# Mutating a nanobody against a Mesorhizobium DUF982 protein

Target, a DUF982 domain-containing protein from Mesorhizobium: MKGSRPVISLLDFDILSRALTSAIRESPESDSMVQARELVCLYTGKKSADQNLIAALLHASRAQLDVEASKTNRPARID

Starting nanobody (VHH): EVQLVESGGGLVKPGGSLRLSCAASGRPISSYYMAWFRQAPGKEREFVSAILRQGVLLYADSVKGRFTISRDNAKNSLYLQMNSLRAEDTAVYYCAAVPSAADLGSAGRYDYWGQGTLVTVSS

Structure prediction before any mutation:
């Protein structure tokens, strides 16, 4: 949706991005875009999800996984 | 490298408003996760708000609904509109930038900082 700016608290964004990271680790063969959309829909209670929020969560999850991989073997842990 | 300069701080009464600006140079702010932090005397620097490269707006719960972050890519500037100001909002406010999305609430993750602008909310 052009022009829409999703708003979310820092705490909720952190919770969602770490939940997504866990989902990716547990099901690496699943489509992470679909996983992110499902988490956003659960969070908002809506049937659709803002694409910018999904993209931001995927980027945050990727960054979290990269940090974890620099410390341990893959897949990285969240700790 | 990006250089950041904050302005717009000042003295304001409770319930008042201020608009902070952060002028960036060197690189486009659209390449970064941009944030505002604040530091009150004797306290650690705390997250206030961020605008992500994807356009998502983040807020600390303490300011949500009262503060609005925005950016103007053409002017390469970041803004913070602060309404319904309270004494506990008194702090030095800092503009910050980082290219990575990990742990955006942690000041230690940010690579680039301005010098800060003082906001005082007092009767």
């Amino acid at each position: 949706m052009k022009g829409s700016r999703p708003v979310i608290s820092l705490l909720d964004f952190d919770i969602l991005s770490r939940a997504l990271t866990s989902a990716i680790r547990e099901s690496p063969e699943s489509d992470s875009m679909v996983q992110a959309r499902e988490l956003v829909c659960l969070y908002t209670g809506k049937k659709s999800a803002d694409q910018n929020l999904i993209a931001a969560l995927l980027h945050a999850s990727r960054a979290q996984l990269d940090v974890e991989a620099s410390k341990t073997n893959r897949p990285a842990r969240i700790d | 490298e990006v250089q950041l300069v904050e302005s717009g701080g000042g003295l304001v009464k409770p319930g008042g408003s201020l608009r902070l600006s952060c002028a960036a140079s060197g690189r486009p702010i659209s390449s970064y996760y941009m944030a505002w932090f604040r530091q009150a005397p004797g306290k650690e620097r705390e997250f206030v708000s961020a605008i992500l490269r994807q356009g998502v707006l983040l807020y600390a719960d303490s300011v949500k609904g009262r503060f609005t972050i925005s950016r103007d890519n053409a002017k390469n500037s970041l803004y913070l509109q602060m309404n319904s100001l309270r004494a506990e909002d008194t702090a030095v406010y800092y503009c910050a930038a980082v290219p990575s999305a990990a742990d955006l609430g942690s000041a230690g993750r940010y690579d680039y900082w301005g010098q800060g602008t003082l906001v005082t909310v007092s009767s």

The site combined a short target strand, Val7 to Ser9, with the preceding Arg5 and Pro6 and a helical surface that included Leu10, Phe13 and residues from Asn52 onward. The binder's CDR2 paired with the strand through backbone hydrogen bonds and laid side chains against the helices. Its framework residue Phe47 met target Leu10, CDR1 reached target His59, and CDR3 rested on target Ala60 and Ala63.

All structures and outcomes here are computational predictions, and none comes from an experiment. Residues are numbered sequentially along each chain, without an antibody numbering scheme.

## 1. Y59I

Binder Tyr59, in CDR2, lay against target Val7 and formed backbone hydrogen bonds with target Ile8 and Leu10. Replacing it with isoleucine was predicted to stabilize the complex greatly, and this mutant became the current lead.

Ile59 kept the backbone bonds but lost the Val7 contact, and binder Tyr33 lost its hydrogen bond to target His59. Strand pairing evidently did not need the aromatic ring, although the contacts do not explain the gain.

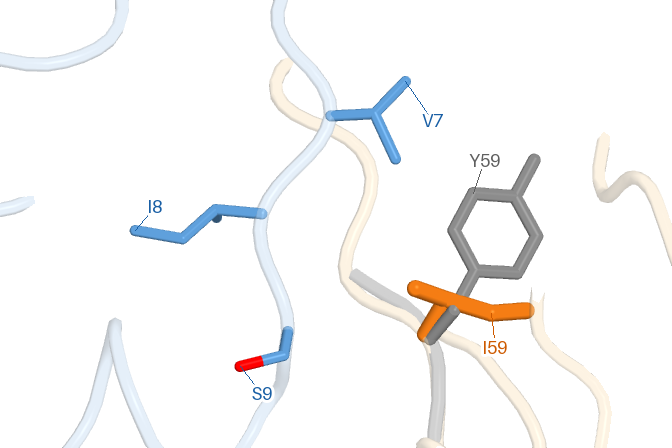
Y59I beside target Val7, Ile8 and Ser9, with the old side chain gray, the new one orange and target residues blue. These views use one predicted model apiece and draw its polar contacts as dashes; the text follows the consensus of the predictions, so the two can differ.

## 2. V56T

Binder Val56, in CDR2, nestled among target Pro6, Asn52, Leu53 and Ala56. Threonine was strongly disfavored by the calculation and was not kept.

The mutant could not be placed reliably on the target. Threonine resembles valine in shape but trades a methyl for a hydroxyl, which is probably costly to bury in such a largely nonpolar pocket.

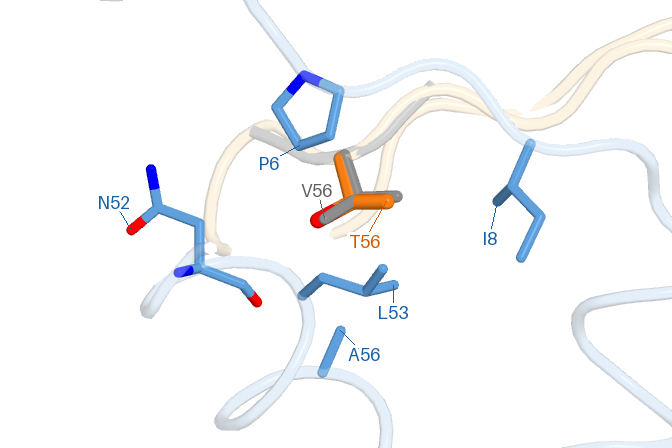
V56T laid onto the earlier design's pose, with target Pro6, Ile8, Asn52, Leu53 and Ala56.

## 3. R53I+S100T

Binder Arg53, in CDR2, had no persistent target contact, while Ser100, in CDR3, grazed target Ala63. The double mutant outperformed the current lead in silico, and both mutations were carried forward.

Neither new residue touched the target consistently. Their beta-branched side chains may have steadied the loops, but the contacts offer no explanation, and neither mutation can be credited alone.

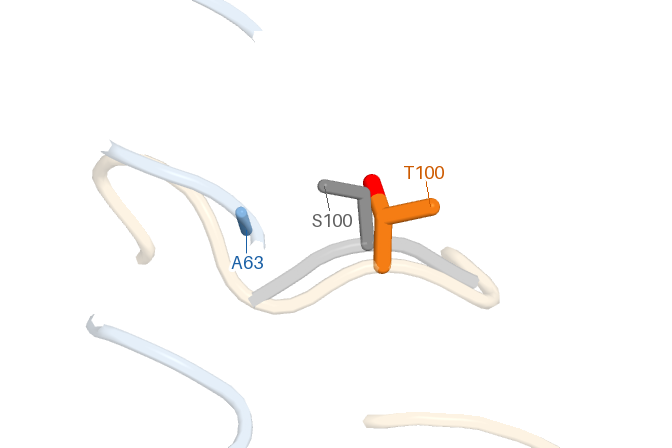
S100T with target Ala63.

## 4. Q54H+L58V

In the binder's CDR2, Gln54 lay against target Asn52, Ala55 and Ala56 and hydrogen-bonded to His59, while Leu58 covered target Phe13. With both replaced, the modelled interface deteriorated, and the current lead stayed.

His54 touched the same residues without the hydrogen bond, and Val58 met target Leu10 instead of Phe13. Binder Tyr33 and Thr100 gained hydrogen bonds to target His59, while binder Ala101 left target Ala60. The new bonds apparently did not repay the losses.

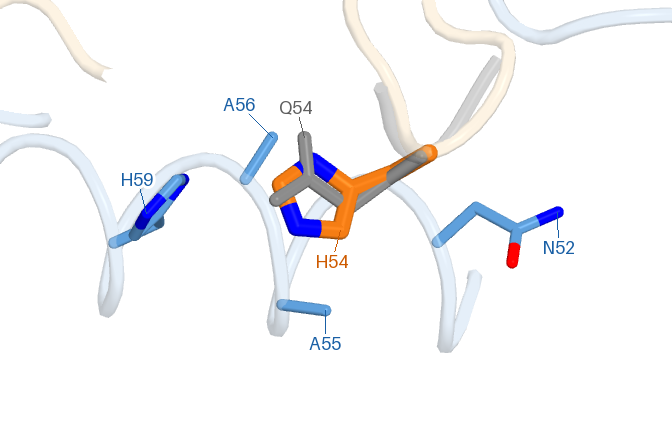
Q54H with target Asn52, Ala55, Ala56 and His59.

## 5. G105W

Binder Gly105, in CDR3, only brushed target Leu10. Tryptophan there was expected to reduce affinity sharply and was dropped.

Trp105 did settle against Leu10. Binder Asp103 also gained a salt bridge to target Arg18, and binder Tyr33 a hydrogen bond to target His59. These gains do not account for the result; perhaps the loop needed glycine's small size or backbone freedom.

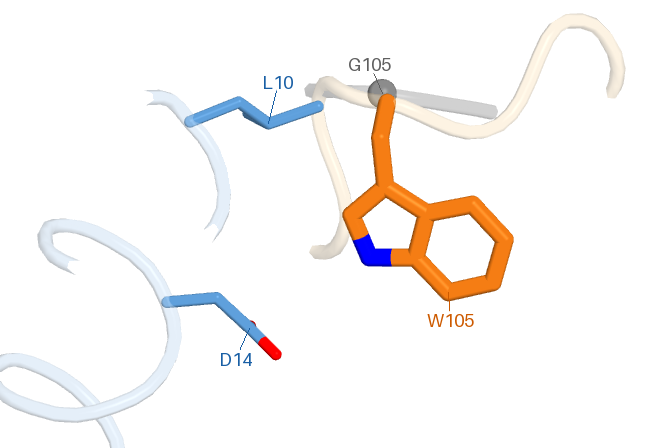
G105W with target Leu10 and Asp14.

## 6. A101V

Binder Ala101, in CDR3, rested on target Ala60. Valine was predicted to destabilize the complex severely, so alanine remained.

Val101 touched target His59 as well as Ala60, and binder Tyr33 re-engaged His59. However, binder Ala102 lost target Ala63, and binder Asp103 moved away from the like-charged target Asp14. The branched side chain may have pushed CDR3 off a helix that alanine let it approach closely.

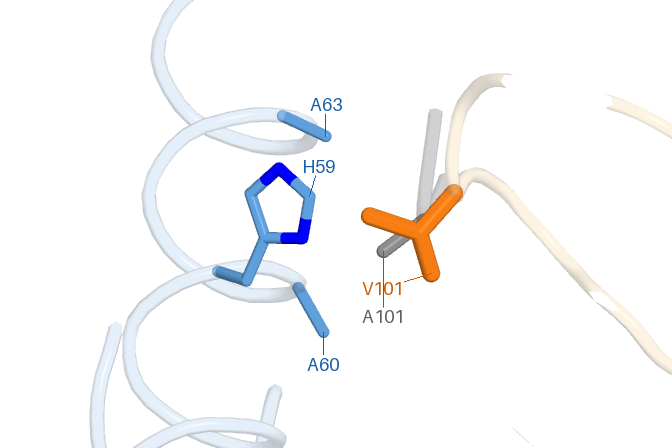
A101V with target His59, Ala60 and Ala63.

## 7. L52Y+L57P

Binder Leu52 contacted target Phe13. Binder Leu57, also in CDR2, lay along target Arg5 and Val7 and made backbone hydrogen bonds with Pro6 and Ile8. The mutant underperformed by a wide margin in silico and was discarded.

No dependable binding arrangement emerged. Proline lacks an amide hydrogen and could have broken the strand pairing, while tyrosine could have crowded Phe13. Their effects were not separated.

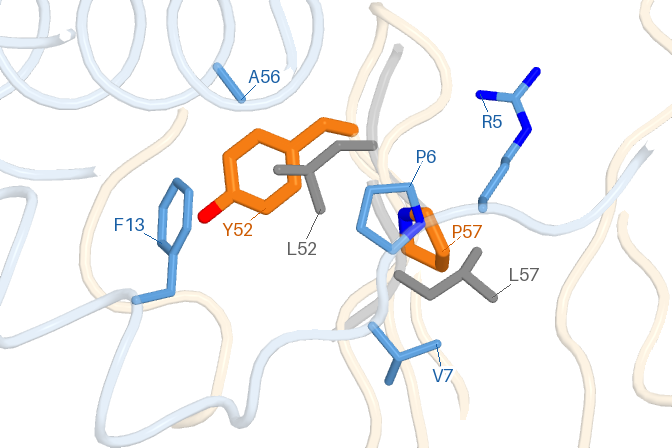
L52Y+L57P with target Arg5, Pro6, Val7, Phe13 and Ala56.

## 8. V56L+I59V

Binder Val56 occupied the pocket around target Pro6 and Leu53, and binder Ile59 bonded through its backbone to target Ile8 and Leu10. The calculation heavily disfavored this pair, leaving the current lead in place.

The mutant's position was too uncertain for contacts to be read. Both mutations preserved nonpolar character, which suggests a problem of shape at one or both positions.

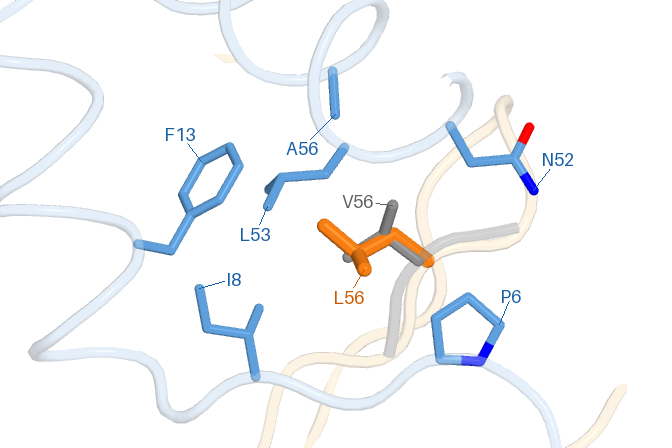
V56L with target Pro6, Ile8, Phe13, Asn52, Leu53 and Ala56.

## 9. L57I+L58N

Binder Leu57 paired with the target strand and touched its Arg5 and Val7, while binder Leu58 leaned on target Phe13. Together, the mutations were expected to reduce affinity greatly, and neither was kept.

The model gave no trustworthy placement. Asparagine would be a poor replacement for hydrocarbon against Phe13, and isoleucine's branching near the backbone may also have disturbed the fit.

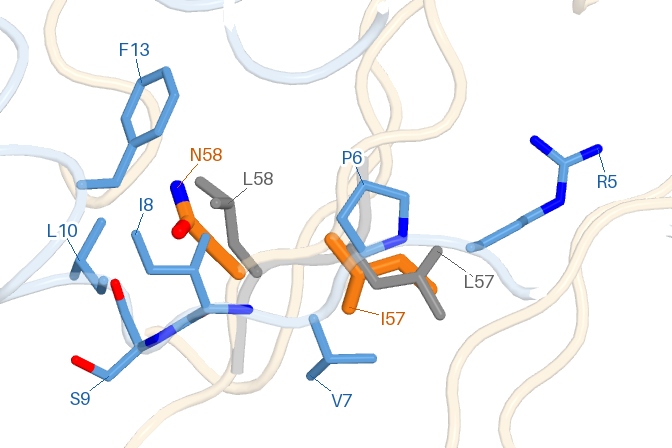
L57I+L58N laid onto the earlier design's pose, with target Arg5 through Leu10 and Phe13.

## 10. Q54N+I59Y

This mutant shortened binder Gln54, a hydrogen-bond partner of target His59, and restored tyrosine at binder position 59, whose backbone held target Ile8 and Leu10. It fell far short of the current lead in silico and was set aside.

Its binding geometry was unresolved. Undoing the favorable Y59I mutation plausibly contributed, but this comparison could not reveal the share due to Asn54.

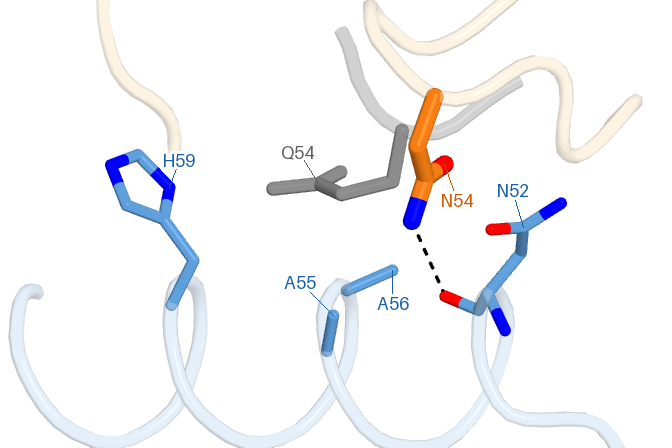
Q54N with target Asn52, Ala55, Ala56 and His59.

## 11. I29L

Binder Ile29, in CDR1, made no lasting contact with the target. Leucine left predicted affinity essentially unchanged, and the current lead was retained.

Leu29 likewise stayed clear of the target. An exchange of similar side chains away from the interface probably gave the complex little to respond to.

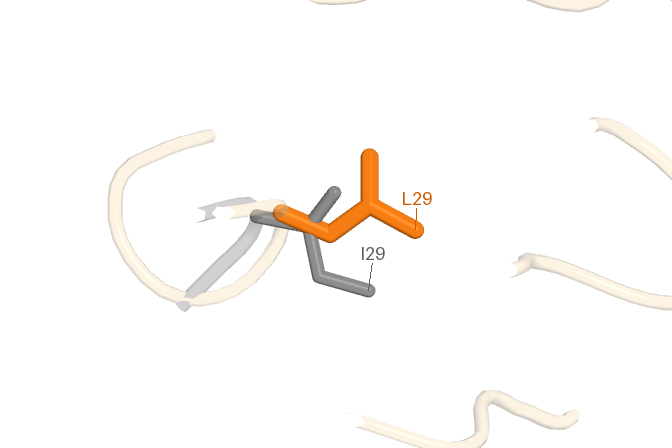
I29L, with no target residue close enough to be drawn.

## 12. V56L

Binder Val56, enclosed by target Pro6, Asn52, Leu53 and Ala56, was now changed to leucine alone. The mutation was predicted to destabilize the complex markedly and was rejected.

Again no reliable pose was found, so V56L was damaging even without I59V. Taken with V56T, this suggests a pocket selective for both shape and polarity, with leucine too long and threonine too polar.

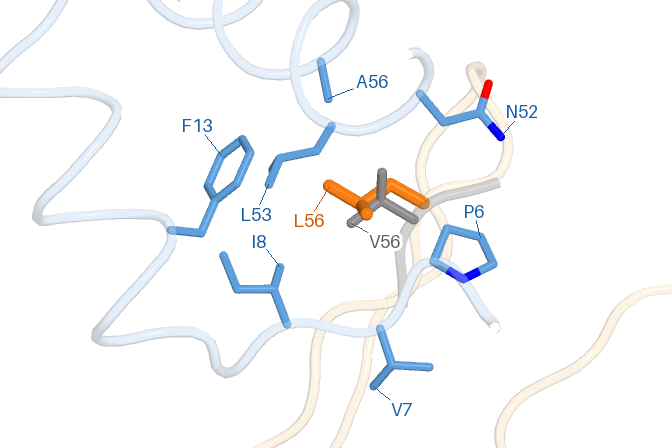
V56L with target Pro6, Val7, Ile8, Phe13, Asn52, Leu53 and Ala56.

## 13. Q54N

Binder Gln54 stretched across target Asn52, Ala55 and Ala56 to hydrogen-bond with His59. With asparagine as the only change, the modelled interface deteriorated, so glutamine stayed.

Asn54 touched target Asn52 and hydrogen-bonded to its backbone, but lost the other partners. Being one methylene shorter, it apparently could not carry the same amide group along the helix to His59.

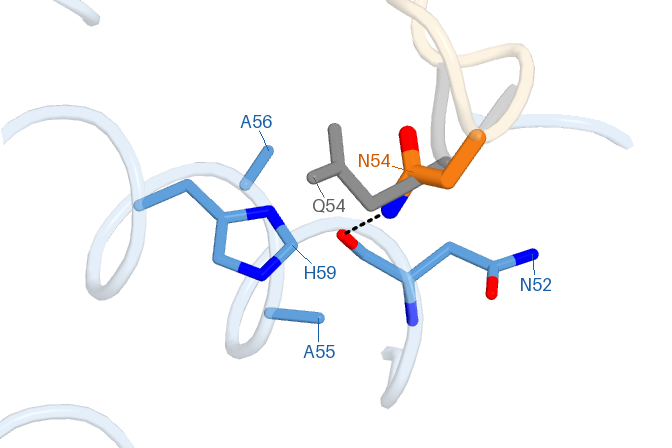
Q54N beside target Asn52, Ala55, Ala56 and His59.

## 14. G55Q+A102V

Binder Gly55, in CDR2, made a backbone hydrogen bond to target Arg5, and binder Ala102, in CDR3, sat on target Ala63. The calculation rated the mutant about level with the current lead, which was kept.

Gln55 lay against Arg5 in place of the hydrogen bond, and Val102 still met Ala63. Either both mutations were tolerated or their effects cancelled.

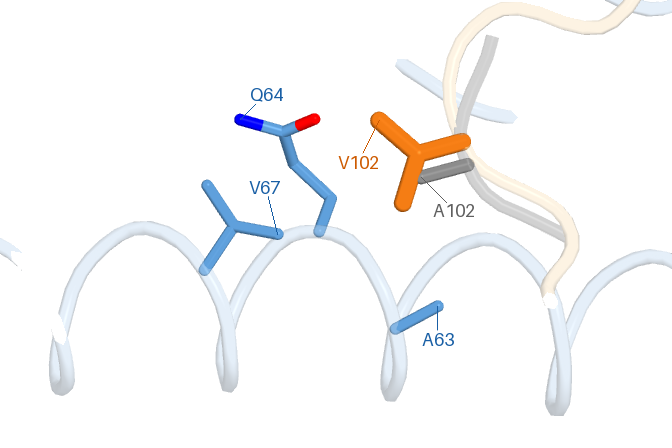
A102V with target Ala63, Gln64 and Val67.

## 15. Y33D+A102G

Binder Tyr33, in CDR1, only skimmed target His59 in the current lead, while binder Ala102 contacted target Ala63. The mutant underperformed in silico and was not adopted.

Asp33 had no stable contact, and Gly102 merely grazed target Ala60, Ala63 and Gln64. Binder Leu104 gained contact with target Phe13, but binder Gly55 lost its bond to target Arg5. The new charge, the missing methyl or a looser CDR3 could each have been responsible.

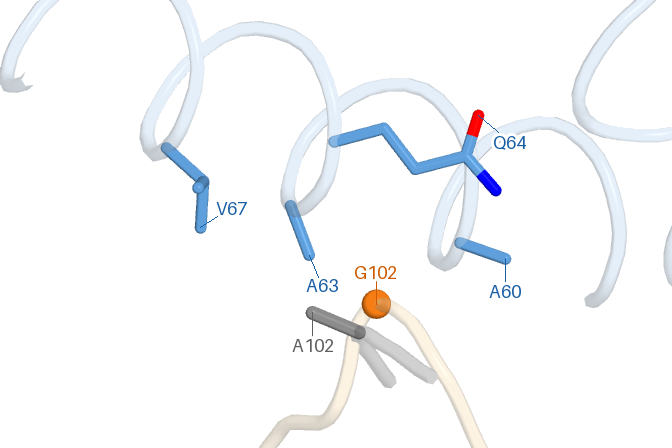
A102G with target Ala60, Ala63, Gln64 and Val67.

## 16. Y33N

Binder Tyr33, with its marginal contact to target His59, was next changed to asparagine. This was expected to enhance affinity, and the mutant became the current lead.

Asn33 itself hardly touched His59, but binder Pro99 gained a backbone hydrogen bond to that histidine and binder Ala101 moved against it. A smaller, neutral residue may have let CDR3 close in. The earlier aspartate was also small, but it was charged and came with A102G.

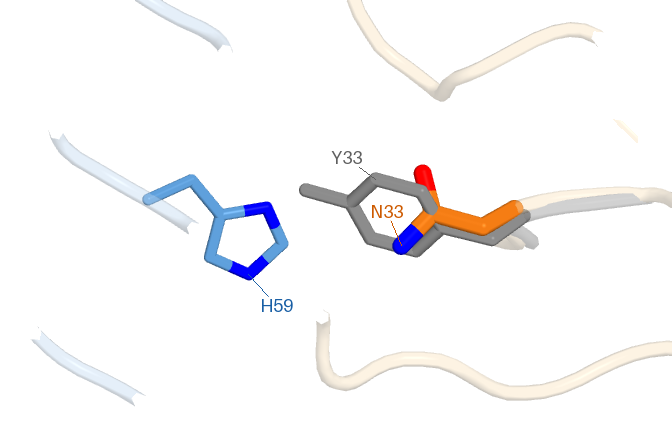
Y33N with target His59.

## 17. Q54S+T100H

Binder Gln54 still spanned target Asn52, Ala55 and Ala56 and bonded to His59, which binder Thr100 touched lightly. The modelled interface deteriorated substantially with these mutations, and neither was retained.

Ser54 reached only target Asn52, bonding to its backbone. His100 stayed peripheral, and binder Pro99 lost its bond to target His59. The resemblance to Q54N suggests insufficient reach at position 54, though T100H may have contributed.

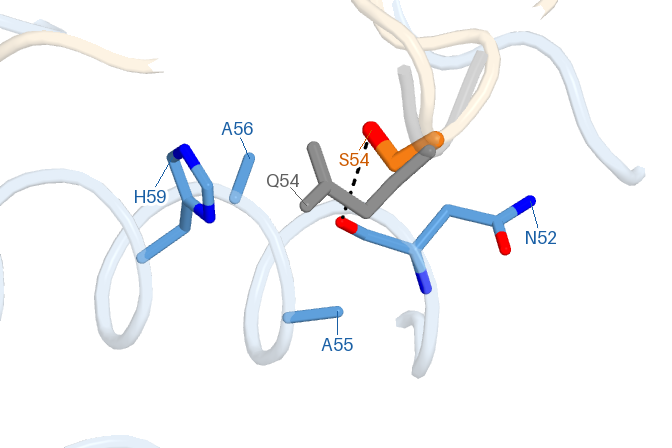
Q54S with target Asn52, Ala55, Ala56 and His59.

## 18. L58W

Binder Leu58 pressed against the ring of target Phe13. The calculation strongly disfavored tryptophan, so leucine remained.

The mutant had no well-defined position on the target. The indole was probably too bulky for the space beside the paired strands. Valine and asparagine had also appeared here in disfavored double mutants, consistent with a preference for leucine's size and nonpolar character.

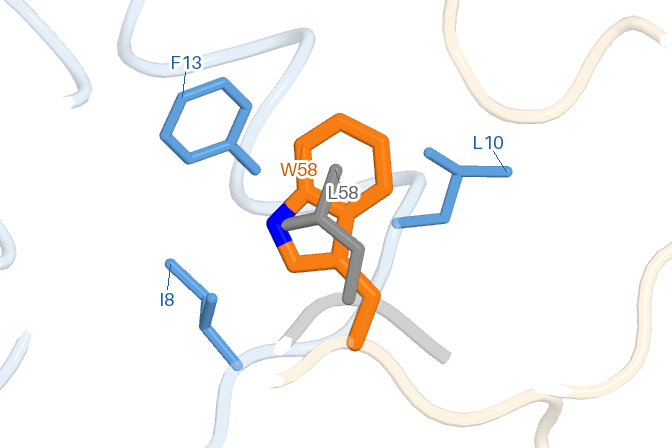
L58W with target Ile8, Leu10 and Phe13.

## 19. Q54N+A102L

Binder Gln54 ran along the target helix from Asn52 to His59, and binder Ala102 rested on target Ala63. The pair was predicted to destabilize the complex greatly and was not carried forward.

Asn54 again retreated to target Asn52, and binder Pro99 lost its bond to target His59. Leu102 spread over target Ala63, Gln64 and Val67. That wider contact apparently did not offset the weaker hold on His59, and leucine may itself have displaced CDR3.

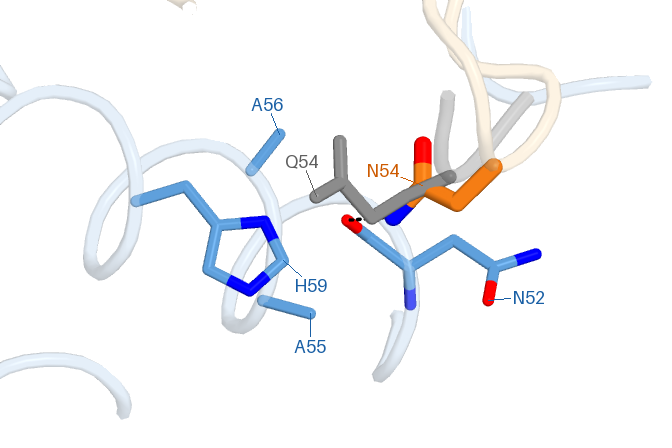
Q54N alongside target Asn52, Ala55, Ala56 and His59.

## The resulting design

The best design carried Y33N+R53I+Y59I+S100T. It far outperformed the starting nanobody in silico, and its interface was predicted with confidence.

Final sequence: EVQLVESGGGLVKPGGSLRLSCAASGRPISSYNMAWFRQAPGKEREFVSAILIQGVLLIADSVKGRFTISRDNAKNSLYLQMNSLRAEDTAVYYCAAVPTAADLGSAGRYDYWGQGTLVTVSS

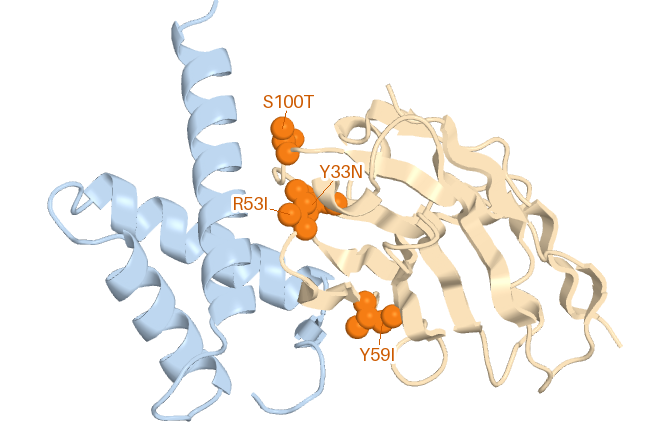
The whole final complex, with the target pale blue, the binder pale orange and the side chains changed by Y33N+R53I+Y59I+S100T as orange spheres.

## What this target wants from a binder

The predictions favor a CDR2 that pairs with the target strand through the backbones of binder positions 57 and 59, with leucine at 57 and isoleucine over tyrosine at 59. Around this pairing they favor closely fitting aliphatic side chains: binder Val56 in the pocket by target Pro6 and Leu53, and binder Leu52 and Leu58 on target Phe13. Binder Phe47 covers target Leu10, but was never varied.

Along the helix, the calculations prefer binder Gln54, long enough to hydrogen-bond to target His59, and a CDR3 that lies close through Pro99, Ala101 and Ala102. Asparagine at binder position 33 seems to assist that approach, while Ile53 and Thr100 were favored as a pair without steady contacts of their own.

The predictions argue against polarity or extra length at binder position 56, shorter side chains at 54, and added bulk at 58, 101 or 105. Proline in the paired strand is also suspect, though it was not tested alone. Added contacts were an unreliable guide: the favored mutations all preserved the central packing and changed side chains around it.